A nanobody against a Rubinisphaera ferredoxin

A binder that covers a mixed surface of nonpolar and charged groups has two tasks: to fit the nonpolar parts closely, and to compensate the charges for the water they lose. That is the problem posed by this largely helical site on a ferredoxin from Rubinisphaera, whose sequence here may be a single domain of the protein. All structures and binding effects come from computed models of the interface, and none is measured.

Target sequence: MNRYTRLIAASQHCAITCEGSLLHAVSLGDAETTRRLRECVDVCLLCSKALARQSPFSLEIGCMCARVCDWCAERCALFSNSHLHVCTSACRDCVREWQELANSREEITL

Starting nanobody (VHH): QVQLQESGGGLVQPGGSLRLSCAASGTTFGLLLMGWYRQAPGKERELVASILSPSIIKYAESVEGRFTISRDNVKNTLYLQMNSLKPEDTAMYYCRDIVSKSWGQGTQVTVSS

Co-folded model of the target and the binder:
């Protein structure tokens, strides 16, 4: 069983949700939110694909995905817009799934 | 190739404080997940704290509330603020780039009355 199943699902949902929020960020005229959403979509799509094939770079890509999701959620949470709230939630779920996976890896054999 | 150099260890009385630093040099692009580990005599090396971002941090249960991990991405430096030190915190403390599995040489922390 692929141990990344939950993170794959969370990253896929985050990518779709952030993509759907792009027009709303543009309508708000907030270039920084638009930028963060774009970066988050790209890294989440990469992450879901890399994790699915158990890439030898899964740890690096997963770490980058979690950092970008956290960074994106930080910005999106500043708005009361319902579309950005859904995106914020999706990003935070992605971070949570990464943390749970990282915790099991923190039983580190040296 | 990243090189990691710890500093700030020493001898301190119970209840005291120390701040460890870890300077990263060489290839510092991609310092994603950094951590502090410790190894007490006769024990296995254990994770003390790890940091992915200022809001994505993990602590070992035994140090939570007493130790604070932080990083300065401009200086490429990882910190461990250790407060309310106990004799059981006595160990060699190691900085680690967890993704690349690179270790520093360690800095000794000794807590004795």
């Amino acid at each position: 069983m692929n141990r990344y199943t939950r993170l794959i699902a969370a990253s896929q949902h985050c990518a779709i949700t952030c993509e759907g929020s792009l027009l709303h960020a543009v309508s708000l005229g907030d270039a920084e939110t638009t930028r963060r959403l774009r970066e988050c979509v790209d890294v989440c799509l990469l992450c879901s694909k890399a994790l699915a094939r158990q890439s030898p770079f899964s740890l690096e890509i997963g770490c980058m995905c979690a950092r970008v999701c956290d960074w994106c959620a930080e910005r999106c949470a500043l708005f009361s817009n319902s579309h950005l709230h859904v995106c914020t939630s999706a990003c935070r779920d992605c971070v949570r799934e990464w943390q749970e996976l990282a915790n099991s890896r923190e039983e580190i054999t040296l | 190739q990243v090189q990691l150099q710890e500093s700030g260890g020493g001898l301190v009385q119970p209840g005291g404080s120390l701040r460890l630093s870890c300077a990263a040099s060489g290839t510092t692009f991609g310092l994603l997940l950094m951590g502090w580990y410790r190894q007490a005599p006769g024990k296995e090396r254990e994770l003390v704290a790890s940091i992915l971002s200022p809001s994505i941090i993990k602590y070992a249960e035994s140090v939570e509330g007493r130790f604070t991990i932080s990083r300065d991405n401009v200086k490429n430096t990882l910190y461990l603020q250790m407060n309310s030190l106990k004799p059981e915190d006595t160990a060699m403390y190691y900085c680690r780039d967890i993704v690349s599995k690179s270790w520093g040489q360690g800095t000794q922390v000794t807590v004795s009355s």

Residues are numbered sequentially along each chain. In the starting model, the binder's CDR1 and CDR2 loops rest on the target's Glu60, Cys63, Arg67, Asp70, Val95 and Trp98. CDR3 meets the target's Leu59 and Glu60, and the framework touches its terminal Leu110. Each variant is made from the best design so far, called the reference, and is compared with it.

1. L33E replaces the binder's Leu33, a CDR1 residue that lies against the target's Cys63 and Trp98. The variant's predicted binding falls far below that of the reference, and no reliable bound arrangement emerges. The likely cost is twofold: a hydrocarbon contact is lost, and a carboxylate must shed water beside residues that cannot balance its charge. The starting design remains the reference.

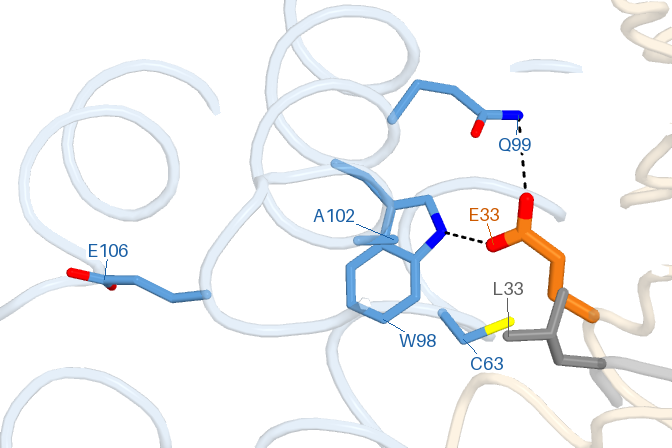
The L33E edit near target Cys63, Trp98 and Glu106, with the old side chain in gray, the new one in orange and target residues in blue. Here and below, any dashes link polar atoms that lie close in one sampled model; the discussion ignores those that don't recur across predictions.

2. K101D reverses the charge of the binder's Lys101, in CDR3, which has no persistent contact with the target. Predicted affinity increases, and the variant becomes the reference. Asp101 only grazes the target's Arg105, but other contacts shift. The binder's Tyr37 and Ser50 gain hydrogen bonds to the backbone and side chain of target Glu106, and its Arg45 meets target Ile108. Binder Leu33, Ser53 and Val99 lose touch with target Cys63, Asp70 and Leu59, respectively. A more favorable charge near Arg105 may help the nanobody settle into this arrangement.

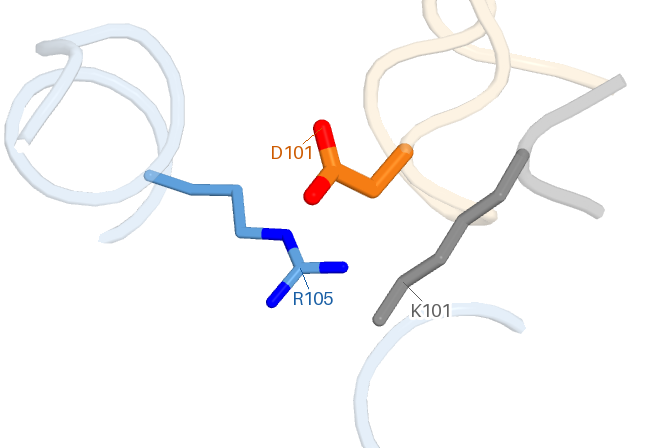
The K101D edit beside target Arg105.

3. S100E alters the neighboring CDR3 residue, Ser100, which just brushes the target's Arg105. With S100E in place, the binder is predicted to outperform the reference, and the edit is carried forward. Glu100 touches Arg105 just as lightly, so direct contacts do not explain the gain. Attraction between opposite charges, which acts beyond touching distance, is a plausible cause.

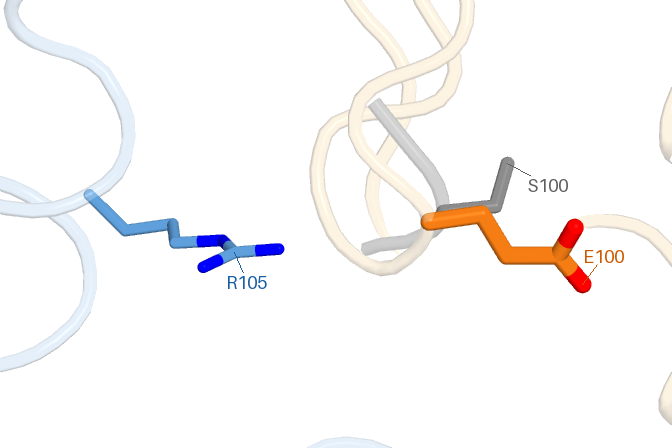
The S100E edit beside target Arg105.

4. L32Q puts an amide in place of CDR1 Leu32, which nestles against the target's Glu60, Cys63 and Met64. It amounts to a large downgrade in predicted binding, with no convincing placement of the binder. Glutamine is close to leucine in size, but its polar tip is probably a poor partner for the sulfur-containing, largely nonpolar side chains of Cys63 and Met64. Leu32 stays.

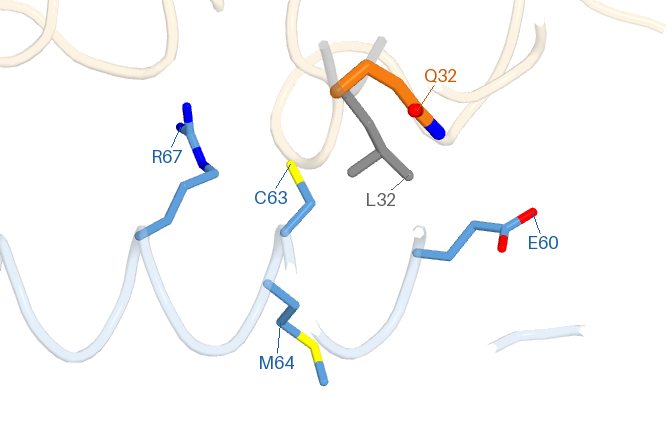
The L32Q edit with target Glu60, Cys63, Met64 and Arg67.

5. S55G removes the side chain of CDR2 Ser55, which forms a hydrogen bond with the target's Asp70. The binder is expected to bind much less tightly, and its position on the target becomes uncertain. Glycine has no side-chain donor to offer an acidic partner, and its backbone freedom may also loosen the loop. The reference is unchanged.

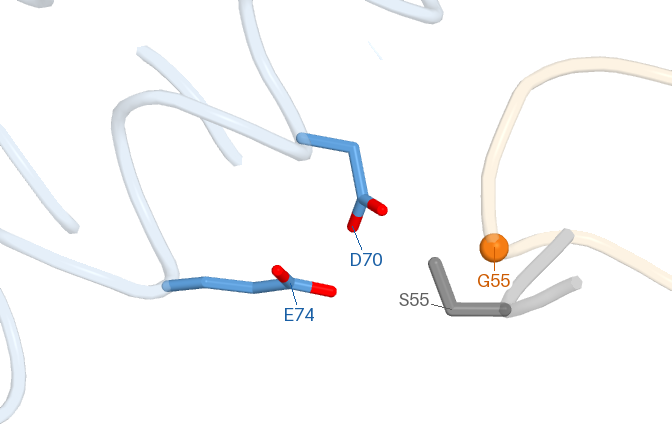
The S55G edit, laid onto the earlier design's pose, near target Asp70 and Glu74.

6. I56R replaces CDR2 Ile56, which sits against the target's Asp70, Val95 and Trp98. In predicted binding, this variant underperforms the reference by a wide margin and yields no dependable complex. Although arginine could in principle pair with Asp70, the long, charged chain seems unable to replace a compact hydrocarbon against Val95 and Trp98. Ile56 is retained.

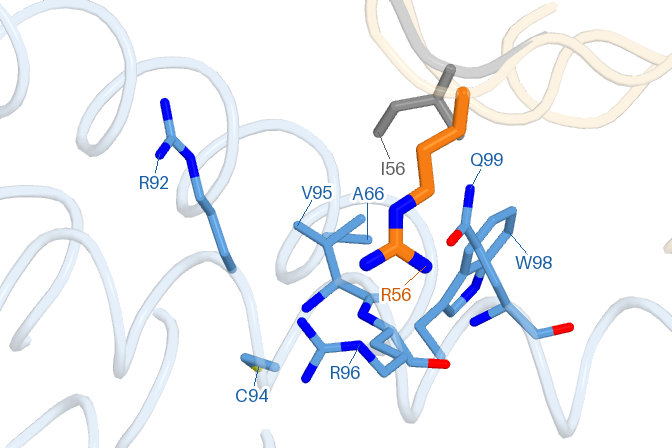
The I56R edit, laid onto the earlier design's pose, with target residues including Ala66, Val95, Trp98 and Gln99.

7. V99Y enlarges CDR3 Val99, whose side chain contacts the target's Glu60 while its backbone hydrogen-bonds to target Arg105. Predicted affinity decreases sharply, and the model cannot place the binder with confidence. The aromatic ring may be too large for the space, or the loop may need valine's branched shape to present its backbone to Arg105. The edit is dropped.

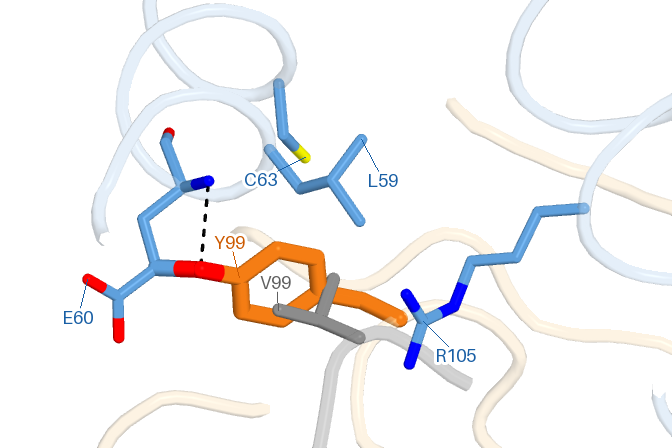
The V99Y edit with target Leu59, Glu60, Cys63 and Arg105.

8. S55N exchanges the hydroxyl of the binder's Ser55, bonded to target Asp70, for an amide. With this edit, the binder outperforms the reference in the predictions and takes its place, carrying K101D and S100E along. Asn55 hydrogen-bonds to the target's Glu74 instead, and a close approach of like charges between binder Arg96 and target Arg105 disappears. Asparagine preserves the donor that glycine lacks and reaches farther than serine. The new bond, the relieved repulsion or both may account for the gain.

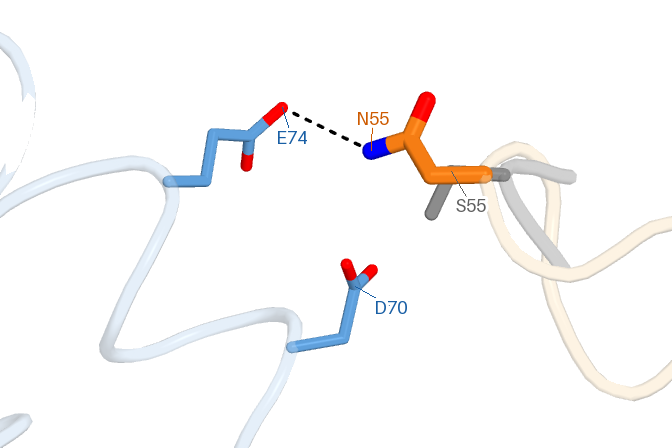
The S55N edit with target Asp70 and Glu74.

9. R96F substitutes an aromatic ring for the binder's Arg96, a CDR3 residue that hydrogen-bonds to the backbone of target Ile108. This is a severe downgrade to predicted binding, and no well-defined complex results. Phenylalanine cannot donate a side-chain hydrogen bond, so the target's C-terminal tail probably loses an anchor. The reference keeps Arg96.

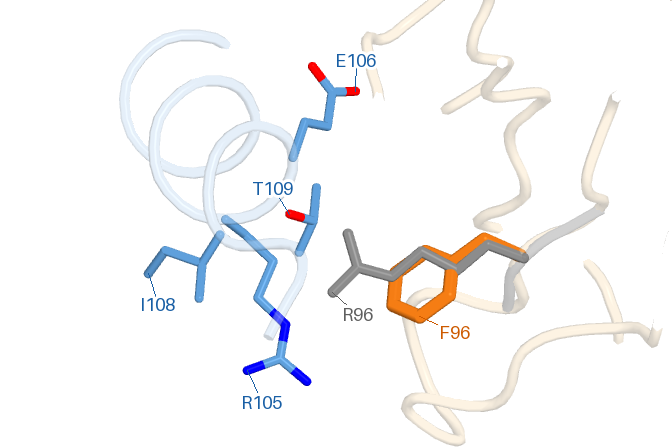
The R96F edit, laid onto the earlier design's pose, with target Arg105, Glu106, Ile108 and Thr109.

10. L32A shortens the binder's Leu32, which contacts target Glu60, Cys63 and Met64 and now also bonds through its backbone to target Arg67. The binder is expected to bind far less tightly, with no trustworthy docking arrangement. Alanine is nonpolar, but its methyl group presumably cannot fill the space. Taken with L32Q, this suggests that both bulk and hydrophobicity matter. The edit is discarded.

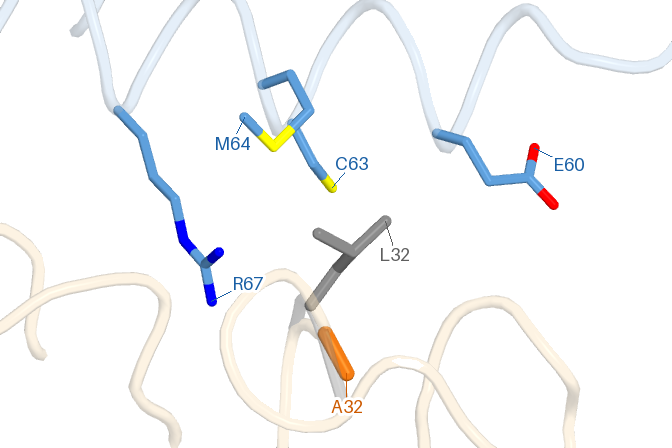
The L32A edit, laid onto the earlier design's pose, with target Glu60, Cys63, Met64 and Arg67.

11. L52P changes CDR2 Leu52, which lies among the target's Cys63, Ala66, Arg67 and Trp98 and makes a backbone hydrogen bond to Arg67. The variant's computed binding trails the reference badly, and its placement is unresolved. Proline lacks leucine's reach and restricts the backbone, so it could disturb both the packing and the loop geometry behind that bond. Leu52 stays.

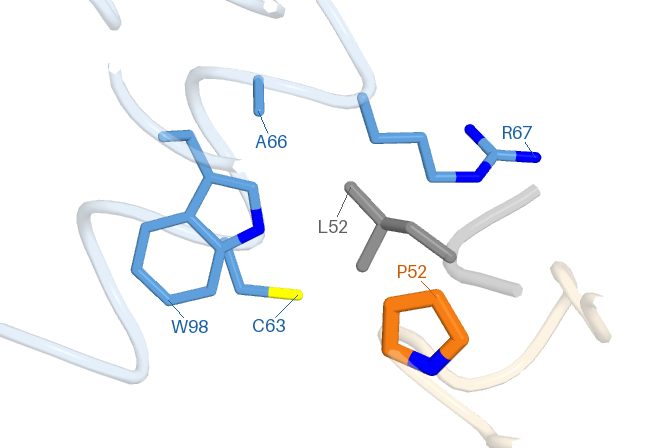
The L52P edit with target Cys63, Ala66, Arg67 and Trp98.

12. R96L places an aliphatic side chain where the binder's Arg96 bonds to the backbone of target Ile108. Predicted affinity drops steeply, and no credible bound structure is found. Leucine and phenylalanine differ in shape, but both lack arginine's charge and donor groups, which points to lost polar chemistry as the common cause. The reference stands.

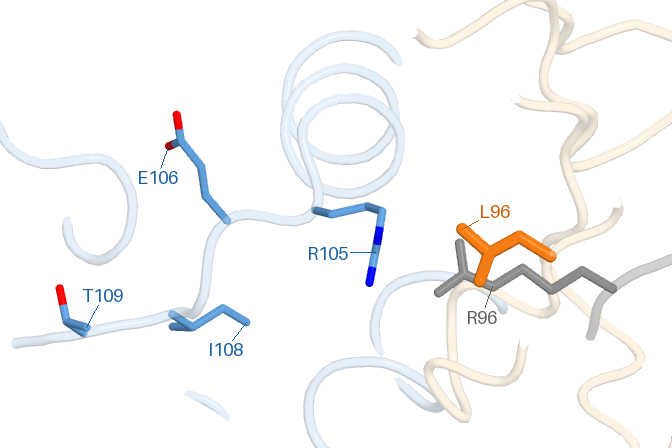
The R96L edit with target Arg105, Glu106, Ile108 and Thr109.

13. L32I moves the branch point of the binder's Leu32, the residue against target Glu60, Cys63 and Met64 whose backbone bonds to Arg67. With L32I in place, the binder is predicted to fall well short of the reference. Ile32 keeps Glu60 and Cys63 but loses Met64 and the backbone bond. Binder Leu31 also loses its bond to Arg67, and Tyr37 and Leu47 part from target Glu106. New contacts from binder Leu33, Asn55 and Ile56 to target Cys63, Asp70 and Gln99, respectively, do not compensate. Branching nearer the backbone appears to shift the whole fit, and leucine is kept.

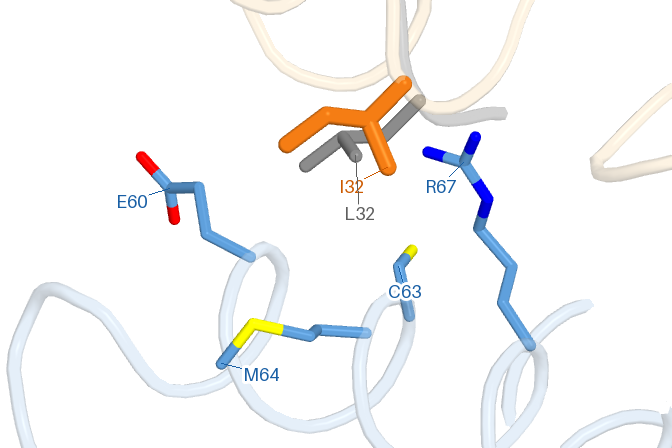
The L32I edit with target Glu60, Cys63, Met64 and Arg67.

14. L52I makes the same isomer exchange at the binder's Leu52, which touches target Cys63, Ala66, Arg67 and Trp98. The predictions make it a major downgrade to binding. Ile52 holds on to Arg67, backbone bond included, but loses the other partners. Binder Leu32 also leaves Cys63 and Met64, and Leu33 leaves Trp98. Meanwhile binder Asn55, Ile56 and Lys58 gain contacts with target Asp70, Gln99 and Asn103, respectively. Leucine's shape probably lets the neighboring nonpolar residues seat together, a benefit these additions cannot replace. The edit is not kept.

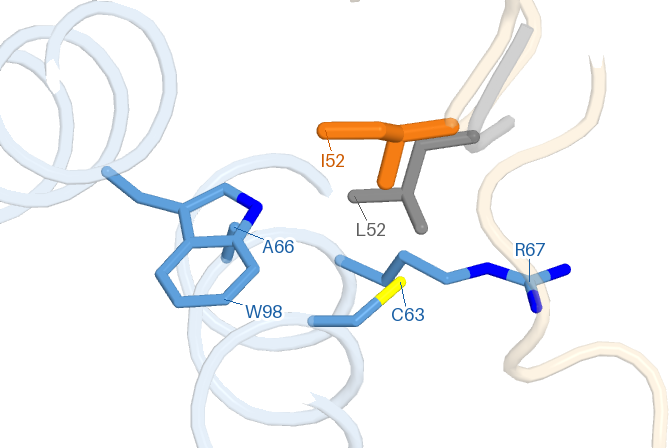
The L52I edit with target Cys63, Ala66, Arg67 and Trp98.

15. S50G strips the side chain from CDR2 Ser50, a hydrogen-bond partner of the target's Glu106. The binder is expected to bind much more weakly, and the model finds no secure position for it. Losing the hydroxyl probably leaves the covered carboxylate less well satisfied, although glycine's flexibility could contribute too. Ser50 is retained.

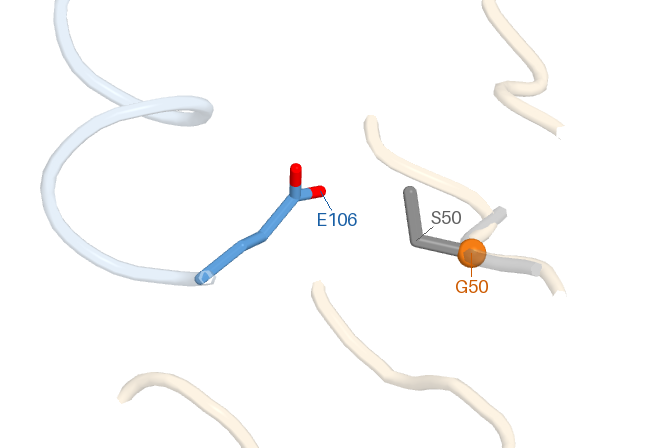
The S50G edit, laid onto the earlier design's pose, beside target Glu106.

16. V99N introduces a small amide at the binder's Val99, which touches target Glu60 and bonds through its backbone to Arg105. The variant greatly underperforms the reference in predicted binding and has no clear bound arrangement. Since asparagine fares poorly as well as tyrosine, excess size cannot be the whole explanation. The position seems to favor a compact, branched, nonpolar residue, and valine remains.

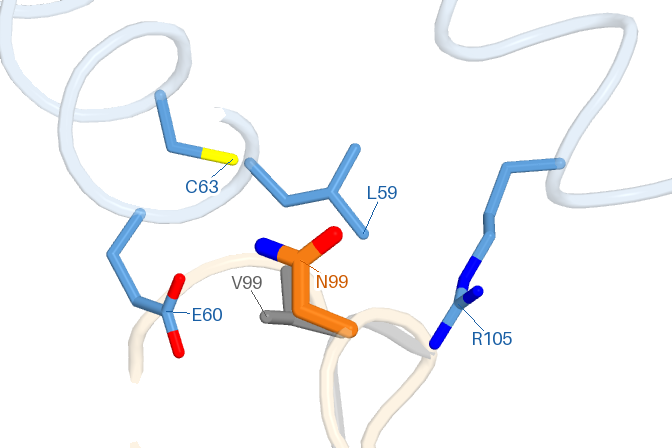
The V99N edit, laid onto the earlier design's pose, with target Leu59, Glu60, Cys63 and Arg105.

17. L33F enlarges the binder's Leu33, which in the reference rests on target Trp98. Computed affinity decreases greatly. Phe33 keeps Trp98 and adds target Ala102 and Glu106, while binder Asn55 gains a bond to target Asp70. However, binder Leu32 loses target Cys63, and Ile98 loses Glu106. The ring apparently makes its own contacts at its neighbors' expense. With L33E, this suggests a space suited to a nonpolar residue of moderate size. Leu33 stays.

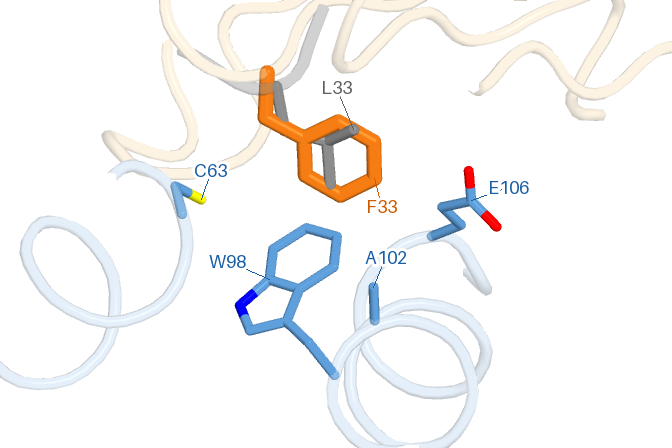
The L33F edit with target Cys63, Trp98, Ala102 and Glu106.

18. N55D converts the amide of the binder's Asn55, hydrogen-bonded to target Glu74, into a carboxylate. With N55D in place, the binder is predicted to do far worse than the reference, and no reliable complex is obtained. The shape hardly changes, but a donor becomes a negative charge facing Asp70 and Glu74, making repulsion the likely cause. The edit is set aside.

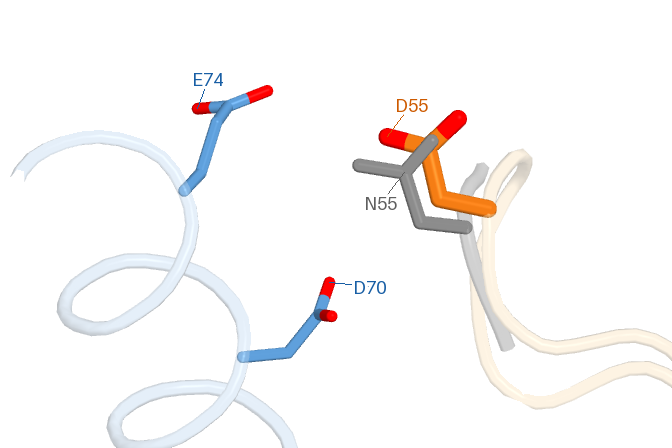
The N55D edit with target Asp70 and Glu74.

The best design overall is variant 8, which combines S55N+S100E+K101D. It is predicted to bind far better than the starting nanobody, and its interface is modelled with confidence.

Final sequence: QVQLQESGGGLVQPGGSLRLSCAASGTTFGLLLMGWYRQAPGKERELVASILSPNIIKYAESVEGRFTISRDNVKNTLYLQMNSLKPEDTAMYYCRDIVEDSWGQGTQVTVSS

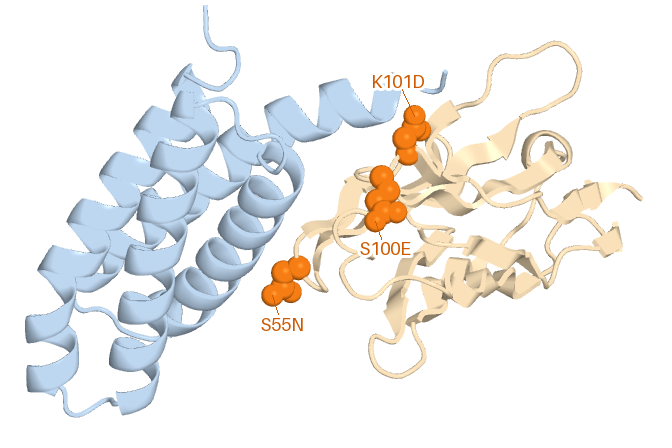
The final complex, with the target in pale blue, the binder in pale orange and the side chains that differ from the start as orange spheres.

The predictions favor a closely fitted nonpolar center. Binder Leu32, Leu33, Leu52 and Ile56 cover the target's Cys63, Met64, Ala66, Val95 and Trp98, while Val99 rests on its Glu60. The binder's backbone supplies hydrogen bonds to target Arg67 from positions 31, 32 and 52, and to Arg105 from positions 98 and 99.

Around this center, the predictions favor complementary polar groups. Binder position 55 suits a neutral donor facing the target's acidic Asp70 and Glu74, with asparagine the best of those tried. Ser50 serves target Glu106, and Arg96 holds the backbone of target Ile108. Binder Tyr37 and Lys58 also bond to Glu106, the latter by a salt bridge, though neither is tested by an edit. Acidic residues are favored at binder positions 100 and 101, near target Arg105, even with little direct contact.

The predictions disfavor charged or polar replacements in the center, removal of the surrounding donors, and a negative charge at position 55. They also disfavor changes of nonpolar shape: even isoleucine for leucine at 32 or 52, or phenylalanine at 33, gains new contacts only by giving up part of the existing fit.